User: Which surface does this nanobody cover on its target, a Roadblock/LAMTOR2 domain-containing protein from Leotiomycetes?

Target: MDQSSPQSSWSTTMARLSSKAGVVATVVIDSSLGSVIQTSGHYSISHSKSSQSANSARPATENGLGQLATGSSDLEELAAMVWKYVKSTEALIADIDSEDEIKLLRLRTRKHELVIAPDPKYILVVVHEISGV

Starting nanobody: QVQLQESGGGLVQPGGSLRLSCAASGSTDSIAVMGWYRQAPGKQRELVAAIFSDGTTDYADSVKGRFTISRDNAKNTVYLQMNSLKPEDTAVYYCTARDRDTGKLYWGQGTQVTVSS

Folding the sequences together gives this model.
């Protein structure tokens, strides 16, 4: 086992998925209700109505809790979108072959690439910046 | 659009039982899954149990065999029966619900469960 505790079962996989250049954010999501377990980095762009560049979702900063209203809110919205996407895509795969399962989803857009690794307990999300320069 | 009302928390001795309830109201037709998270002081919030609209359930390993989640679909109410309670079950328990159509996650205000003699 690469992990020494139950909750760290995703940490080895996340480290491997995050080893590539250009990572700007990561999200760990519980598979059942889709709540955010852990995040890192920042992903706040125009795809979100709360794309506050200035942690201004709340009046003033939350004292070093930068993950709170601004970045956390955007990453929580991303998590909700990803959870929904994963669940509908699992249904697609089950219709194609009920003995198959998703191991990896990769969504490459003009600006970013989302790498999504679902498993029975967690959904891991890594966001890469494509243009890097 | 969805309101979650928890009840049933309280103080109980080790080995005792409590039953938590969470009633969902408002625009509930597209709720895909409801469940409970808990958070103890100084610890990360953790999933306790979830129940999907098709009746499928999921449990944290630490509560399997002791906790049972169930749902009354007519009332959009979820119950968490908590048996054989231990001091480590002490936490604020939050009801949650996930909307399939919007993807929005709703949270209750939380109810305190304290297991202590």

Advisor: It covers the target's Asp30 to Ser35 stretch, mostly loop, a helix face bearing Ala80, Trp83 and Lys84, and Lys121 in another loop. Numbering is sequential along each chain, not an antibody scheme. Nothing here is measured: every structure and effect on binding is a model's prediction.

User: The starting nanobody is our template. Does mutating its alanine 32 to leucine and aspartate 58 to lysine give the target a stronger partner?

Advisor: No, a weaker one is predicted, with no reliable pose. The template's Ala32, in CDR1, only grazes target Trp83, but Asp58, in CDR2, hydrogen-bonds to target Ser32 and forms a salt bridge with Lys121. Lysine would turn that attraction into repulsion, though Leu32 may also contribute.

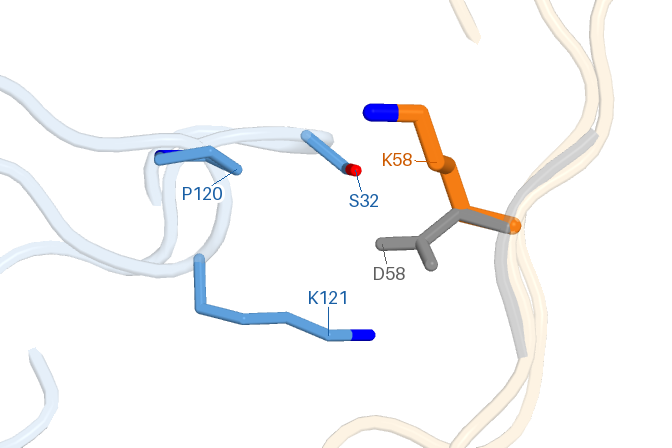
Aspartate 58 to lysine, overlaid on the template's pose near target Ser32 and Lys121, with the old side chain gray, the new orange and target residues blue. Dashes in these pictures mark polar contacts in a single prediction; only those that persist from model to model count as bonds in the text.

User: Is the leucine 105 to isoleucine variant a stronger binder?

Advisor: No, it's predicted to be weaker, and its placement becomes uncertain. Leu105, in CDR3, rests against target Ser35. Isoleucine is equally greasy but branches nearer the backbone, so shape probably matters here.

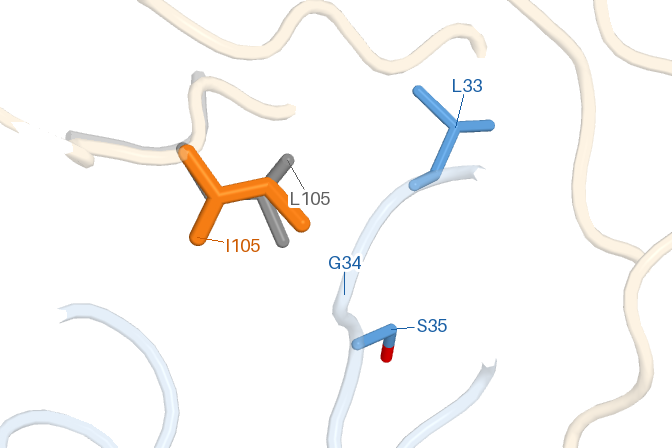
Leucine 105 to isoleucine, beside target Leu33, Gly34 and Ser35.

User: Does phenylalanine 52 to serine impair binding?

Advisor: Yes, predicted binding is impaired, and no dependable pose emerges. This CDR2 ring lies against target Ser32, and little serine presumably cannot cover the same surface.

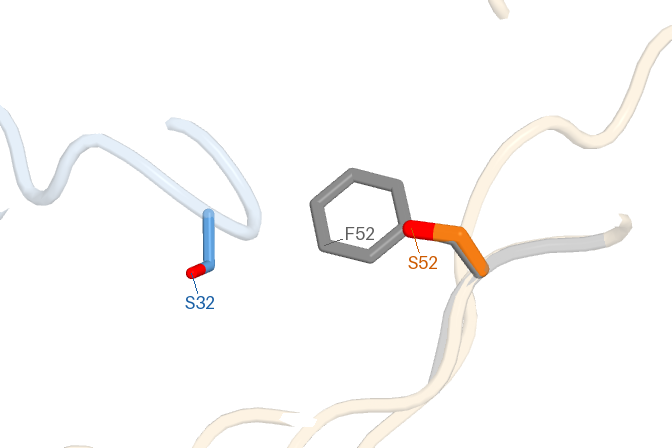
Phenylalanine 52 to serine, overlaid on the template's pose by target Ser32.

User: Will the variant with aspartate 58 to leucine and threonine 102 to asparagine bind worse?

Advisor: Yes, far worse in the model, which cannot place it convincingly. Thr102, in CDR3, merely brushes target Lys84. Leucine can make neither of Asp58's polar bonds, to target Ser32 and Lys121, making it the likelier cause, although neither mutation is isolated.

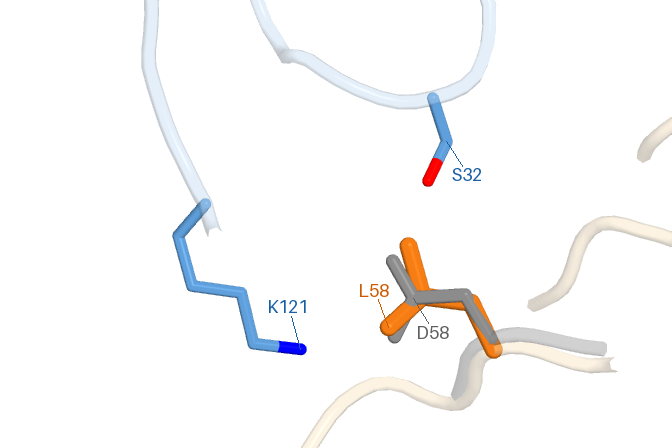
Aspartate 58 to leucine, overlaid on the template's pose near target Ser32 and Lys121.

User: Do glycine 35 to methionine and phenylalanine 52 to tyrosine help or hurt?

Advisor: They hurt predicted binding badly, leaving the pose unresolved. Gly35, in CDR1, just reaches target Leu33, so methionine may crowd that loop. Tyrosine keeps the ring that meets target Ser32 but adds a hydroxyl; its own effect is unknown.

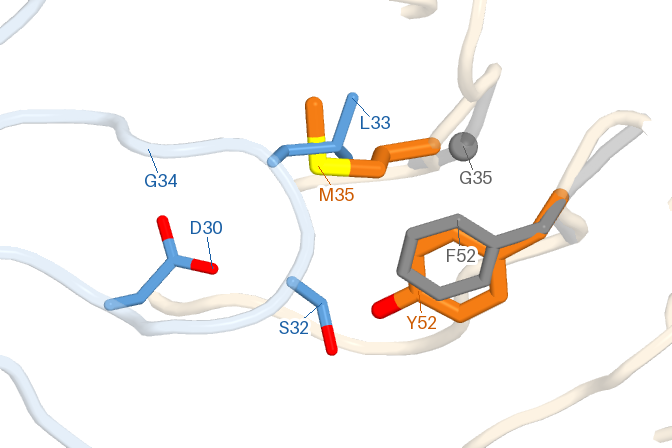
Glycine 35 to methionine and phenylalanine 52 to tyrosine, overlaid on the template's pose near target Ser32 and Leu33.

User: What's the outcome of glycine 35 to arginine with tyrosine 59 to arginine?

Advisor: A large predicted reduction, with no trustworthy pose. Arg35 would put bulk and charge beside target Leu33. Tyr59, in CDR2, bonds to target Lys121 through its backbone, which arginine could also do, but it brings a like charge nearby. Either mutation could be responsible.

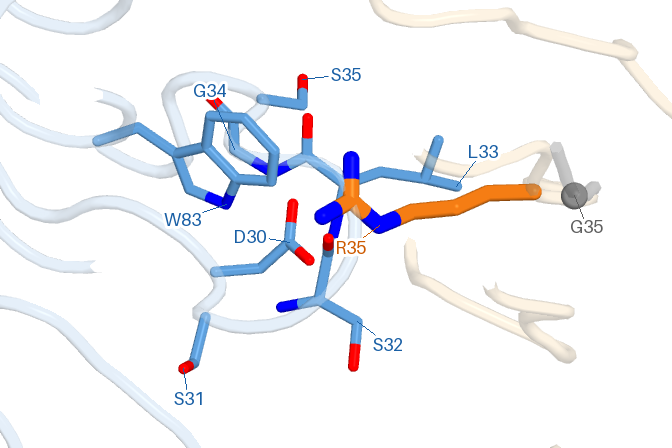
Glycine 35 to arginine, overlaid on the template's pose by target Asp30 to Ser35 and Trp83.

User: Does arginine 98 to tryptophan make a stronger partner?

Advisor: No, a much weaker one is expected, and the model finds no firm placement. Arg98, in CDR3, hydrogen-bonds to the backbone of target Leu33 and Gly34 while pressing against both, plus Ala80 and Trp83. A rigid ring with fewer hydrogen-bond donors probably cannot bridge loop and helix that way.

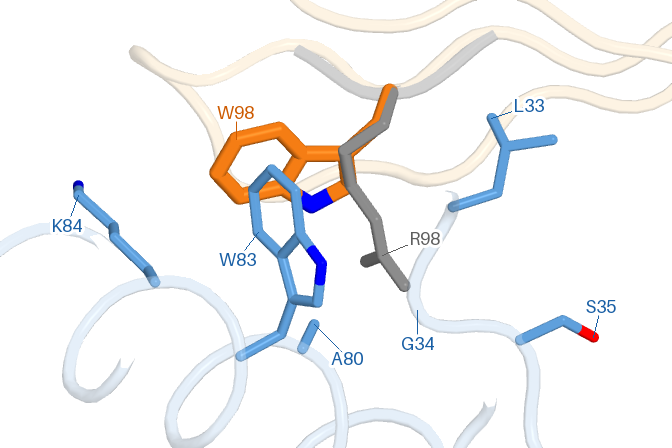
Arginine 98 to tryptophan, overlaid on the template's pose among target Leu33, Gly34, Ala80 and Trp83.

User: Is the variant with only glycine 35 to lysine a stronger binder?

Advisor: No, it's predicted to be far weaker, again without a credible pose. Here the position is isolated. Methionine, arginine and lysine are all long, suggesting that glycine's value is the room it leaves for target Leu33.

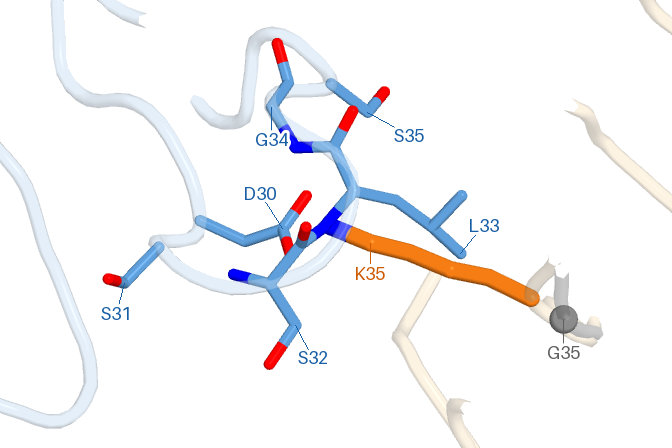
Glycine 35 to lysine, overlaid on the template's pose by target Asp30 to Ser35.

User: Do valine 33 to isoleucine and leucine 105 to proline impair binding?

Advisor: Yes, severely in the prediction, and the pose is left in doubt. Val33, in CDR1, nestles against target Leu33 and Trp83, where an extra carbon may not fit. Proline would replace the leucine touching target Ser35 and constrain the backbone. Their effects cannot be separated.

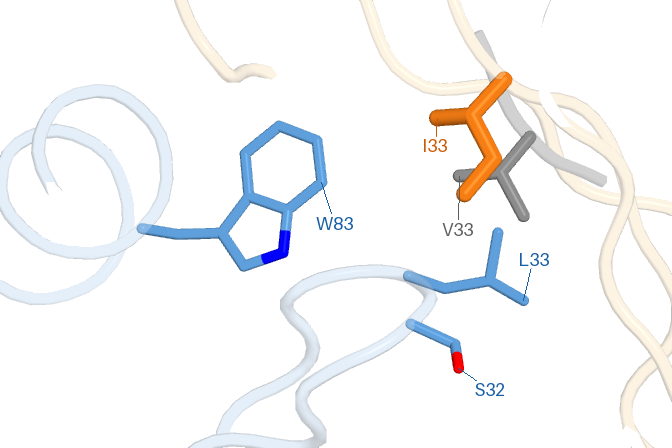
Valine 33 to isoleucine, beside target Leu33 and Trp83.

User: Will the arginine 100 to phenylalanine variant bind worse?

Advisor: No, better, by prediction, so it becomes the template. Arg100, in CDR3, hardly reaches target Lys84, whereas phenylalanine packs against both Trp83 and Lys84. The ring probably suits the indole and lysine's hydrocarbon stem, and removes a like charge. The pose shifts: binder Thr96 now meets target Leu33, while binder Tyr37 loses its hydrogen bond to the Ser35 backbone.

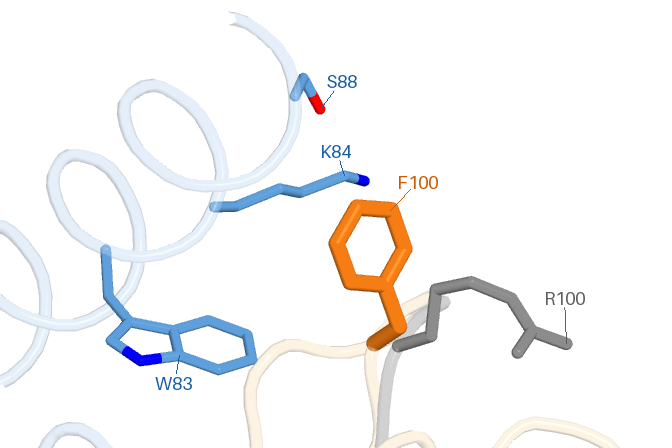
Arginine 100 to phenylalanine near target Trp83 and Lys84, with the old binder overlaid on the new pose.

User: Does threonine 96 to serine help or hurt?

Advisor: It helps predicted binding and is carried forward. Without the methyl, this position just before CDR3 only skims target Leu33. Binder Leu105 now packs there, while Arg98 stops packing against target Gly34. The smaller residue may let its neighbors settle around Leu33.

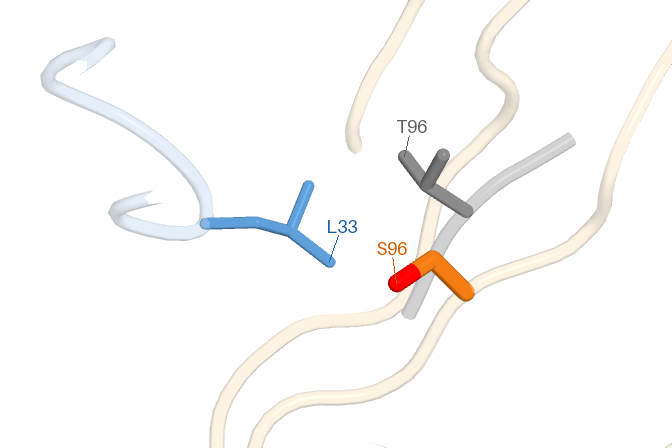
Threonine 96 to serine, beside target Leu33.

User: What's the outcome of alanine 50 to histidine?

Advisor: A steep reduction in predicted binding, with no convincing pose. In this template Ala50, in CDR2, lightly touches target Ser32 and Leu33. The gap is probably too narrow for a ring.

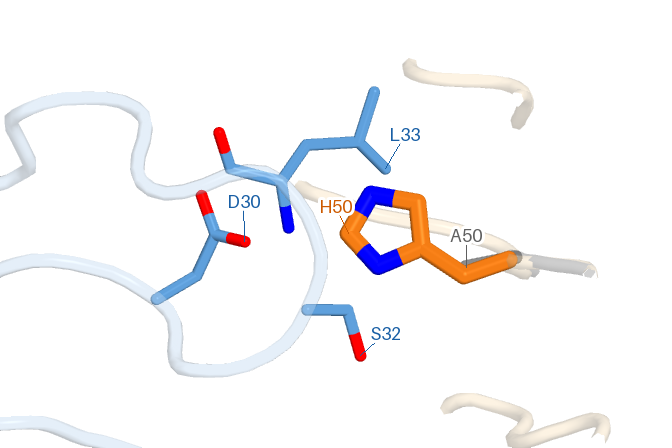
Alanine 50 to histidine, overlaid on the template's pose near target Ser32 and Leu33.

User: Do aspartate 29 to serine and glycine 103 to alanine make a stronger partner?

Advisor: Yes, a stronger one in the model, and both join the template. Position 29, in CDR1, has no lasting target contact either way. In CDR3, Gly103 scarcely meets target Ala80, whereas alanine's methyl packs against it. The pose shifts, and binder Arg98 gains packing on target Leu33. The methyl is a plausible explanation, but Ser29 could act indirectly.

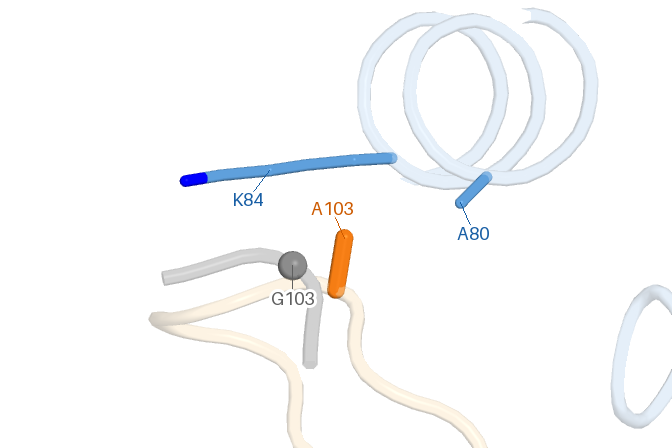
Glycine 103 to alanine, near target Ala80 and Lys84.

User: Is the alanine 103 to glutamine variant a stronger binder?

Advisor: No, it's computed to be weaker. Glutamine keeps the contact with target Ala80 and reaches Met81 and Lys84, but binder Arg98 loses its packing on target Leu33. Extra bulk against the helix may disturb a more valuable contact.

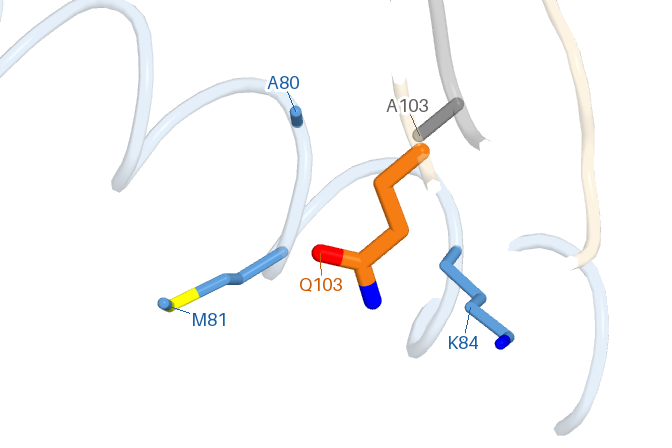
Alanine 103 to glutamine, beside target Ala80, Met81 and Lys84.

User: Do alanine 50 to methionine and tyrosine 106 to glutamine impair binding?

Advisor: Yes, predicted binding is greatly impaired, and no clear pose remains. Tyr106, in CDR3, has no consistent target contact, though it might support its own loop. Methionine, like histidine, may overfill the space by target Ser32 and Leu33, but it is not isolated here.

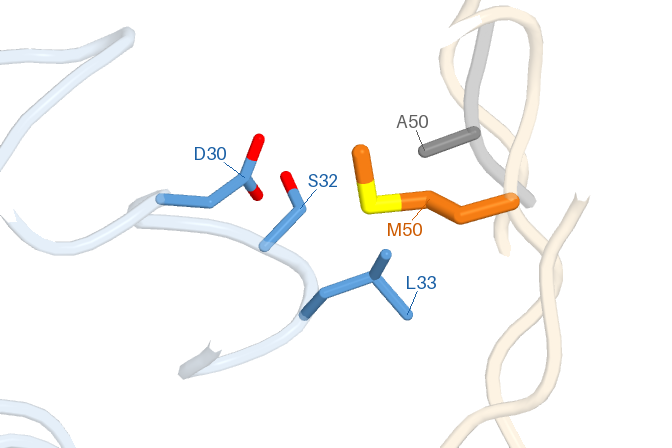
Alanine 50 to methionine, overlaid on the template's pose near target Ser32 and Leu33.

User: Which design is best overall?

Advisor: The template carrying Ser29, Ser96, Phe100 and Ala103. It is predicted to bind far better than the start, with moderate confidence in its interface.

Final nanobody: QVQLQESGGGLVQPGGSLRLSCAASGSTSSIAVMGWYRQAPGKQRELVAAIFSDGTTDYADSVKGRFTISRDNAKNTVYLQMNSLKPEDTAVYYCSARDFDTAKLYWGQGTQVTVSS

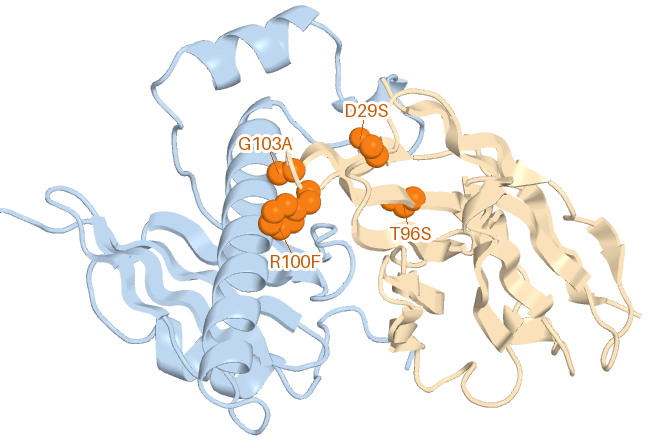
The whole final complex, target pale blue and binder pale orange, with side chains that differ from the start as orange spheres.

User: What does this target want from a binder?

Advisor: The predictions favor a close fit around target Leu33, with binder Val33 and Leu105 against it and small residues at 35, 50 and 96. They favor Arg98 linking that loop to the helix, Phe100 on target Trp83 and Lys84, and a compact Ala103 facing target Ala80.

The best model also keeps binder Phe52 on target Ser32, and Asp58 bonded to Ser32 and Lys121. Its framework Tyr37 and Arg45 hydrogen-bond to target Asp30 and Ser35 respectively, though neither is varied.

The predictions argue against bulk at binder positions 35, 50 and 103, tryptophan at 98, serine at 52, isoleucine at 105 and, less certainly, losing the negative charge at 58.